Designing a nanobody against a RodZ-like domain

The target is a Pseudoroseomonas protein containing a C-terminal domain like that of the cytoskeleton protein RodZ. Its site is a patch of strands and loops, rich in arginine, with an exposed tryptophan and several valines.

Target sequence: MAPGTITPAPAAPAPPPLAPSGAAESPAGNGQAIVLRASQDSWVQVRDSRSGRVVFSRVLRPGETYDVPQAPNLVLTTGKAEALAIEVGGVPSPAMAEQVGVRRDIPLDAARLRDAQPGQLPTR

Starting binder, a 116-residue nanobody: EVKLVESGGGLVQPGGSLRLSCAASGSTFILDVMGWYRQTPGKQRDLVADIIGDDDPDYGDSVKGRFTISRDNTKNTVYLQMNSLKPEDTAVYYCYGARFSGNNYWGQGTQVTVSS

Predicted complex (target, then binder):
């Protein structure tokens, strides 16, 4: 995905295949990678906070993920925070703990999300 | 089926005003999000303004203080009041709507042109 382009998200991606039995755990590949994972239908918007360019805006279905582009200044808005996990390097961010309802403009910053206190969203 | 119908676009001089309207027809439910995006040729759509629920508006930085979004849930309609228009506001403006646990909807767009 190229920076600066609003690309409609592809149809809900299939769940990743399970690793073969006895294999090592699948590594995160990039410890800074941010993935949004929905446990229920959840409207999400990801945009560049400086330009206003929307890089992703749709409803994620249960079990669906979205790989956040590695770009500065991305923010997340969601209509149902309790339905959404933000994973950094494959590990759910504690920032989302007990968040409910509408949350606007959550910075998608891997270090801040990884190091957040439980239930304390980073601010823009 | 829900259909978003925009109106109010047109040609206006710099410093002028326009008001865009977008009605959600064919819906028996209130959309959770309604808003406006704009697009110029060769570029992606940018957020102009949206409103979540009854009164949670947000604006793109370039339009803050000049544009006001509002909605009337009895008519399932969103409005964009555009004041102090500049040539850089020239774009196709698209209405957007969504349900938090449902679908997204896009209008077909209305042209706004700000020119002397």
């Amino acid at each position: 995905m190229a920076p600066g382009t609003i690309t409609p998200a592809p149809a809900a991606p299939a769940p990743p295949p399970l690793a073969p039995s006895g294999a090592a755990e699948s590594p995160a590949g990039n410890g800074q990678a941010i993935v949004l994972r929905a446990s229920q239908d959840s409207w999400v918007q990801v945009r560049d906070s400086r330009s206003g360019r929307v890089v992703f805006s749709r409803v994620l279905r249960p079990g669906e993920t979205y790989d956040v582009p590695q770009a500065p200044n991305l923010v997340l808005t969601t209509g149902k925070a309790e339905a959404l996990a933000i994973e950094v390097g494959g590990v759910p961010s504690p920032a989302m703990a007990e968040q409910v309802g509408v949350r606007r403009d959550i910075p998608l910053d891997a270090a801040r999300l990884r190091d957040a206190q439980p239930g304390q969203l980073p601010t823009r | 089926e829900v259909k978003l119908v925009e109106s109010g676009g047109g040609l206006v001089q710099p410093g002028g005003s326009l008001r865009l309207s977008c009605a959600a027809s064919g819906s028996t439910f209130i959309l959770d999000v309604m808003g406006w995006y704009r697009q110029t040729p060769g570029k992606q759509r940018d957020l102009v303004a949206d409103i979540i629920g009854d009164d949670d508006p947000d604006y793109g930085d370039s339009v803050k203080g000049r544009f006001t979004i509002s909605r009337d849930n009895t008519k399932n309609t969103v409005y964009l009041q555009m004041n102090s228009l500049k040539p850089e506001d020239t774009a196709v403006y698209y209405c957007y709507g969504a349900r938090f646990s449902g679908n997204n909807y896009w209008g077909q767009g209305t042209q706004v042109t700000v020119s002397s």

Numbering is sequential along each chain. The binder's CDR3 loop meets target W43, its CDR2 aspartates face target R47 and R104, and its framework lies along target G52 to V54. All structures and outcomes here are computed predictions, untested by experiment. Each candidate makes two swaps in the template, the best binder so far, and they carry forward only if it does better.

We begin with F100V and N104Y in CDR3. Binder F100 lies against target W43, G79 and V102 and shares a backbone hydrogen bond with that tryptophan, while binder N104 touches target R58. This pair is predicted to worsen binding greatly. No reliable pose emerges, perhaps partly because valine cannot cover the surface that the ring does.

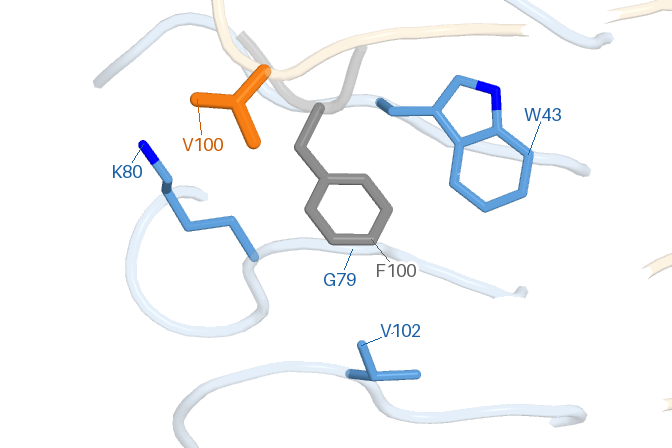
F100V is overlaid on the template's pose near target W43, G79, K80 and V102, with the old side chain gray, the new one orange and target residues blue. Only one of the repeated predictions is pictured each time, with dashes for its possible hydrogen bonds; only those that persist from model to model count as bonds in the text.

The next candidate has D50N and Y96I. Binder D50 forms a salt bridge with target R104, and binder Y96 hydrogen-bonds to target W43. The predicted effect: strongly affinity-reducing. The binder cannot be placed with confidence, which could reflect the lost charge, the lost ring or both.

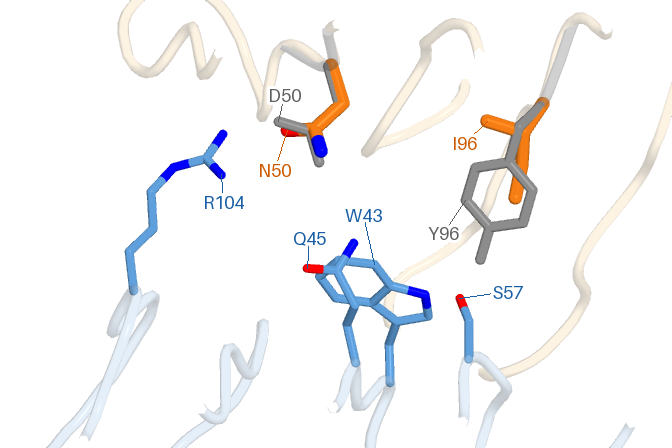
D50N and Y96I are overlaid on the template's pose near target W43, Q45 and R104.

I52W and F100S alter two hydrophobic contacts: binder I52 rests on target V102 and R104, and binder F100 on target W43, G79 and V102. Given these swaps, binding is expected to fall far short of the template's. The pose is uncertain. Tryptophan may crowd one spot while serine leaves the other bare.

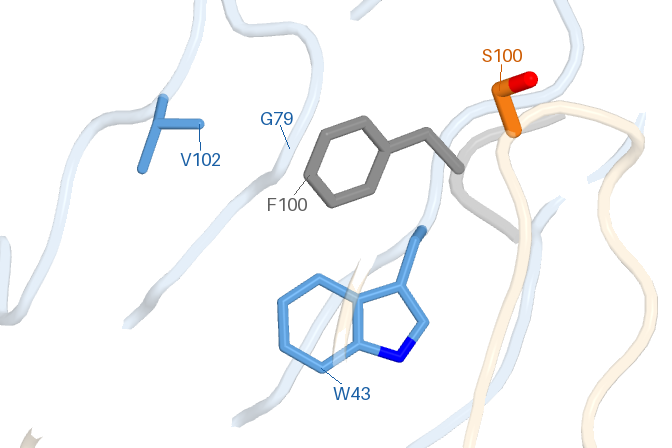
F100S is overlaid on the template's pose near target W43, G79 and V102.

Consider I52E and Y96Q, which replace the binder's contacts with target V102 and R104 and with target W43, respectively. Modelled binding worsens sharply, with no dependable pose. Glutamate might seem suited to a nearby arginine, but burying polar groups against valine and tryptophan is probably costly.

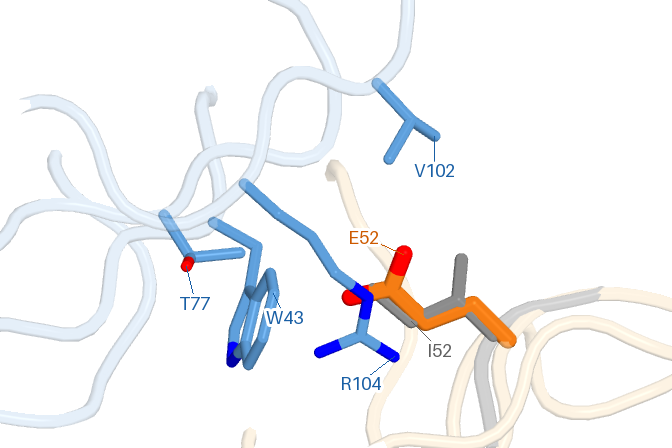
I52E is overlaid on the template's pose near target V102 and R104.

Y96F and S101R each remove a binder hydroxyl. The tyrosine hydrogen-bonds to target W43, and the serine to target K80. The computed verdict: strongly affinity-reducing. Without a trustworthy pose the cause stays open, though repulsion between the new arginine and target K80 is plausible.

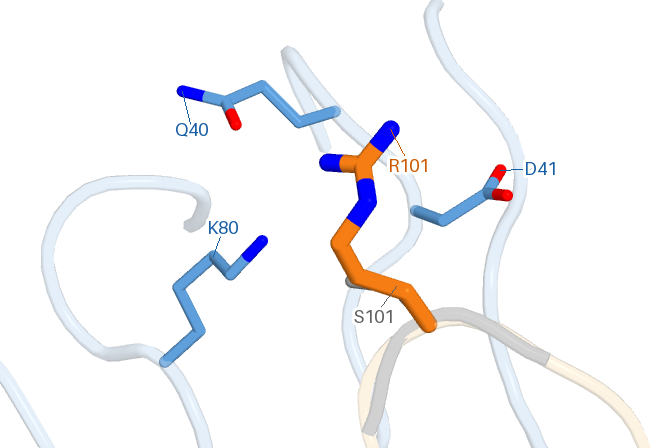
S101R is overlaid on the template's pose near target Q40, D41 and K80.

Now take T28I and D58G. Binder T28, in CDR1, has no stable target contact. Binder D58, in CDR2, forms salt bridges with target R47 and R104 but also sits near the negative target D105. Given this pair, the candidate is expected to surpass the template in binding. The pose shifts, with binder G58 only grazing target R104 and binder I28 still off the interface. Binder R45 gains a backbone hydrogen bond with target V54, and binder D46 meets target G52. Relief of charge repulsion may let the framework settle closer, though neither swap is tested alone. Both enter the template.

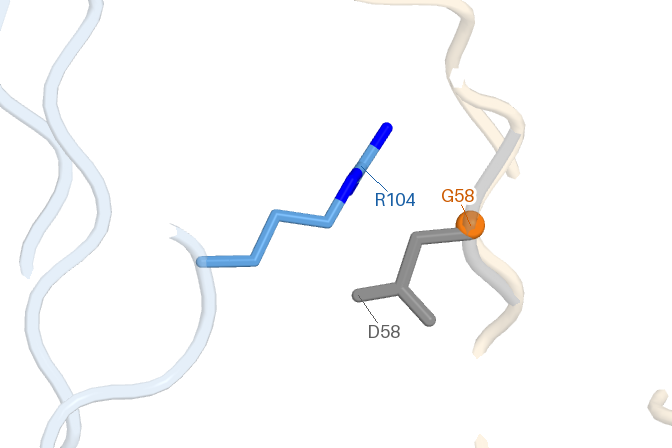
D58G is shown beside target R104, with the old binder overlaid on the new pose.

Consider I52F and N104P. Binder I52 now touches target W43, V102 and R104, and binder N104 touches target R58. The pair is predicted to leave binding about the same. Binder F52 additionally reaches target T77, and binder S101 gains a hydrogen bond to target R61, but the proline loses contact and binder R45 loses its backbone bond. Gains and losses may cancel, and the template stays.

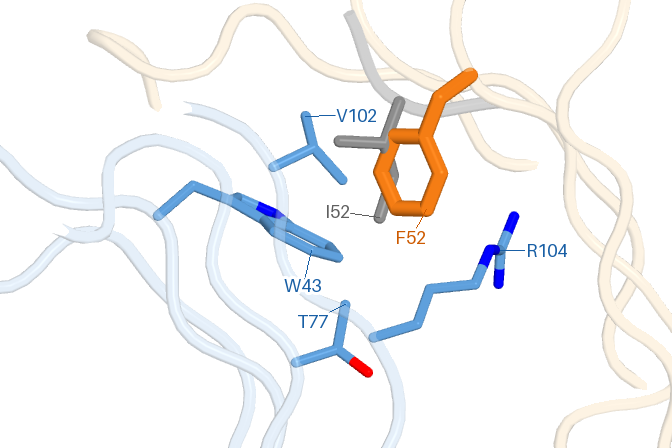
I52F is shown with target W43, T77, V102 and R104.

Another candidate pairs I52F, at the same spot on target W43, V102 and R104, with P57L, where the proline only brushes target R104. The predicted effect: affinity-reducing. Binder F52 again reaches target T77, the leucine adds no contact, and binder N104 gains a hydrogen bond to target W43. These contacts do not explain the decline, but proline may help hold CDR2 in shape.

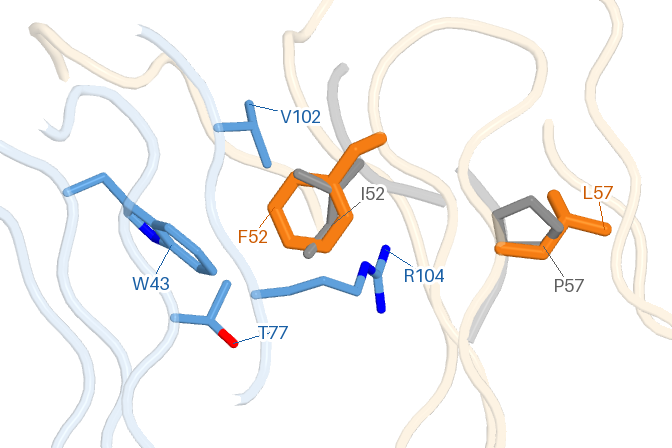
I52F and P57L are shown near target W43, T77, V102 and R104, with the old binder overlaid on the new pose.

G53R and D56N both lie in CDR2. Binder G53 has no lasting contact, while binder D56 holds target R104 by packing, a salt bridge and a backbone hydrogen bond. Given these swaps, binding is expected to roughly equal the template's. The new arginine finds no partner, and binder Y96 stops packing against target W43. Binder N56 keeps the backbone bond and trades the salt bridge for a hydrogen bond, suggesting that charge is dispensable here. Neither swap is kept.

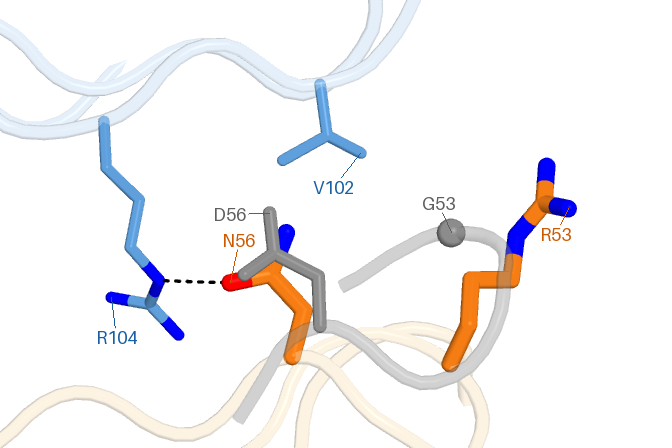
D56N and G53R are shown with target V102 and R104.

Consider A98I and N104W in CDR3, where the alanine skims target W43 and the asparagine touches target R58. Predicted binding worsens. Binder I98 presses against target W43, but binder W104 has no stable contact. Although binder W106 picks up target P13, the framework loses contacts with target Q45, G52 and V54, which may outweigh the gains.

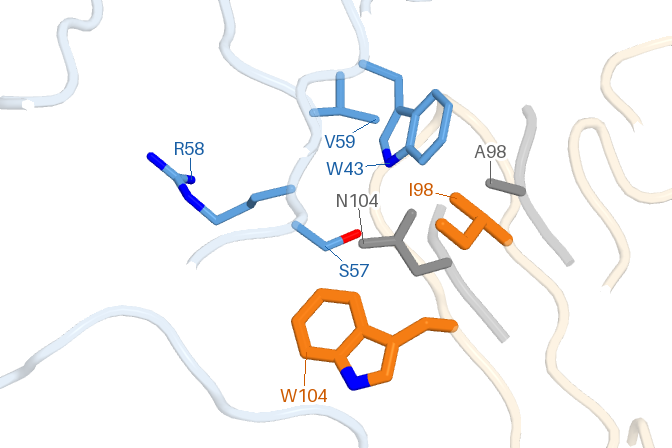
N104W and A98I are shown with target W43, S57, R58 and V59.

I28T restores the original residue at a position off the interface, and A98N replaces the alanine that skims target W43. The computed verdict: affinity-reducing. Binder N98 lies against that tryptophan, while binder R45 and F100 lose their backbone bonds to the target. Those losses may matter, but so may the reversion.

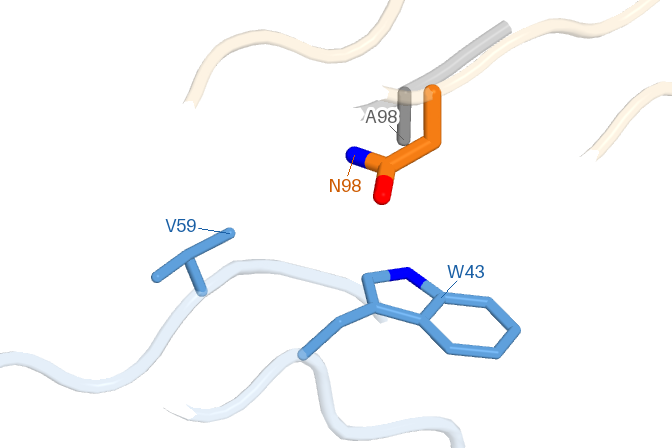
A98N is shown with target W43 and V59.

Next come Y59L and A98R. Binder Y59 has no consistent contact, and binder A98 lightly touches target W43. Given these swaps, the candidate is expected to bind better than the template. The pose shifts, binder R98 lies against target W43, and binder L59 stays clear of the target. Binder Y37, R45 and Y96 lose hydrogen bonds, and binder K64 approaches the like-charged target R124, so the contacts do not readily explain the gain. One possibility is a cation–π attraction between arginine and the tryptophan ring, which isoleucine and asparagine cannot offer. Both swaps join the template.

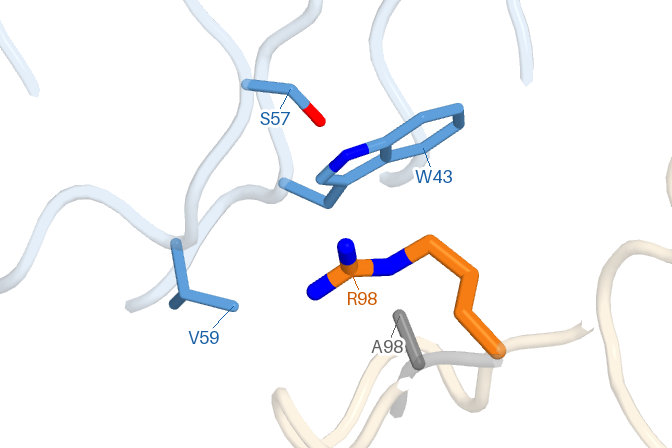
A98R is shown with target W43, S57 and V59.

Consider D56W and N103D. Binder D56 has a salt bridge and a backbone hydrogen bond to target R104, while binder N103 has no regular partner. Modelled binding improves. Binder W56 keeps the backbone bond and covers target V102 and R104, as binder I52 lets go of that arginine. Binder D50 gains a hydrogen bond to target Q45, binder D61 bonds to target S49, and binder D103 remains unengaged. A broad ring plausibly suits valine and the flat face of arginine, though the new aspartate could also help near a positive site. The template takes both swaps.

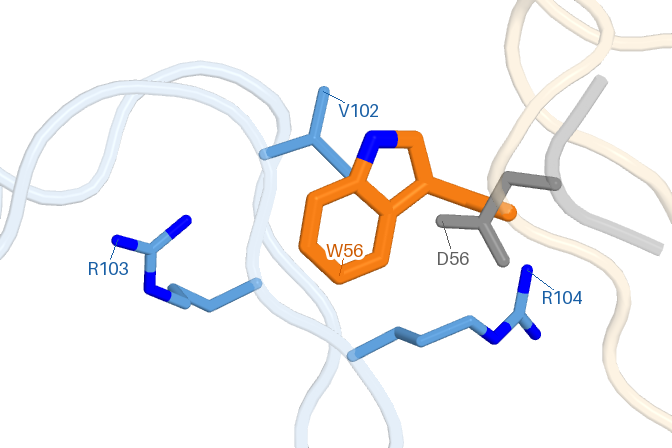
D56W is shown with target V102, R103 and R104.

In I52L with G58S, the old isoleucine rests on target V102 and the glycine grazes target R104 and D105. The predicted effect: strongly affinity-reducing. No reliable pose is found. CDR2 may fit too closely here to accept different branching at one position or an added side chain at the other.

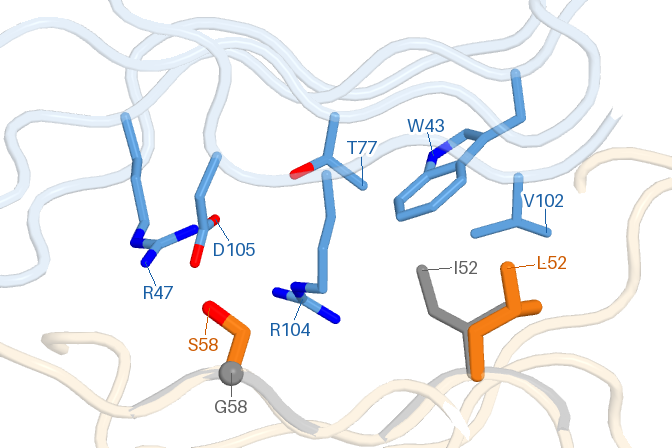
I52L and G58S are overlaid on the template's pose near target R47, V102, R104 and D105.

Now take F100Y and G102P. Binder F100 sits against target W43 and G79, and binder G102 brushes target V59. Given this pair, binding is expected to fall far below the template's. The pose shifts: binder Y100 keeps target W43 but loses target G79, and the proline is out of contact. Binder L47 gains target V54, while binder W56 no longer packs against target R104. The added hydroxyl or the stiffer backbone may displace CDR3.

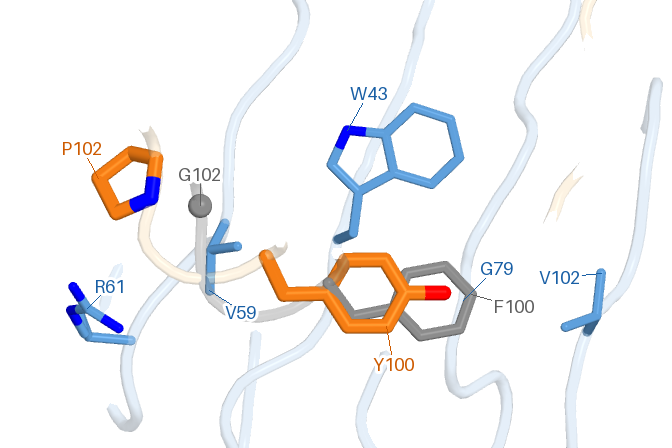
F100Y and G102P are shown with target W43, V59 and G79.

Consider I52F and L59E, where the isoleucine contacts target V102 and the leucine just reaches target R47. Predicted binding worsens greatly, and the pose is uncertain. Phenylalanine, tolerated in one earlier pairing, may lack room now that binder W56 is present, or glutamate may unsettle CDR2.

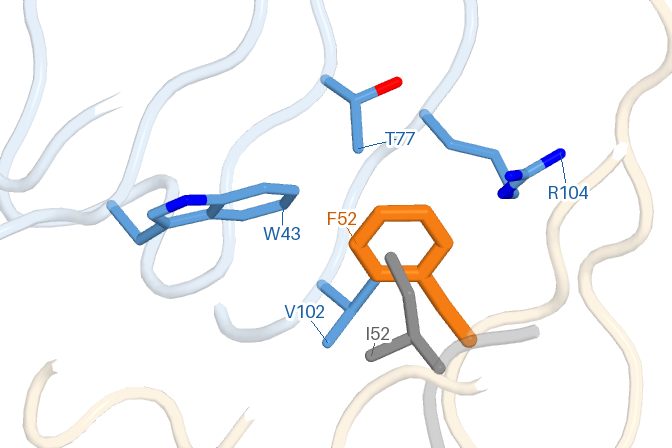
I52F is shown with target W43, T77, V102 and R104.

In I51M with F100Y, the isoleucine makes only glancing contact with target R104, and the phenylalanine lies on target W43 and G79. The computed verdict: strongly affinity-reducing. The binder has no dependable placement. A second large loss with F100Y casts suspicion on the hydroxyl, although that swap is never tested alone.

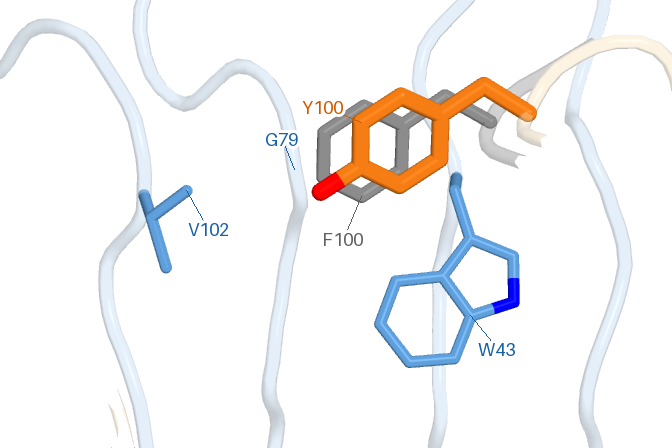
F100Y is shown with target W43, G79 and V102.

The best design overall carries T28I, D56W, D58G, Y59L, A98R and N103D. It is predicted to bind far better than the starting nanobody, with a confidently modelled interface.

Final sequence: EVKLVESGGGLVQPGGSLRLSCAASGSIFILDVMGWYRQTPGKQRDLVADIIGDDWPGLGDSVKGRFTISRDNTKNTVYLQMNSLKPEDTAVYYCYGRRFSGDNYWGQGTQVTVSS

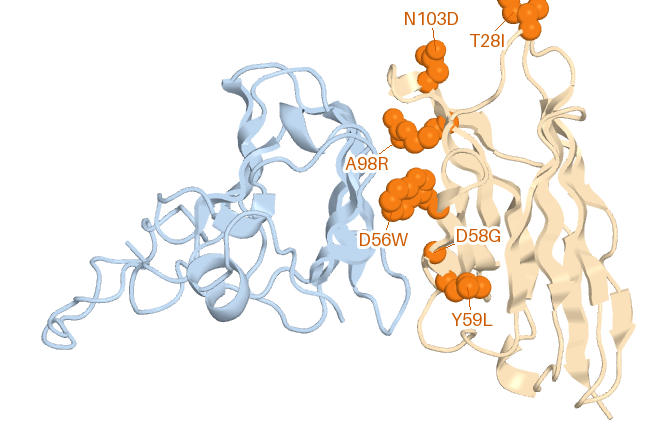
The whole final complex is shown with the target pale blue, the binder pale orange and side chains that differ from the start as orange spheres.

The predictions favor a binder that surrounds target W43 with V33, an arginine at 98 and a phenylalanine at 100. In CDR2 they favor isoleucine at 52 against target V102, tryptophan at 56 across target V102 and R104, aspartate at 50 pairing with target R104 and Q45, and glycine at 58 near target D105. The framework completes the interface: binder Y37 and L47 supply packing, Q44 and D46 engage target R53, and binder D61 meets target S49 and R124.

Because the swaps come in pairs, the warnings are tentative. The predictions argue against replacing binder F100, D50 or Y96, disturbing binder P57 or G58, or putting a positive charge beside target K80, and no candidate that replaces binder I52 does better. Despite its many arginines, this site appears to favor a few well-placed acids combined with close packing over acids at every contact.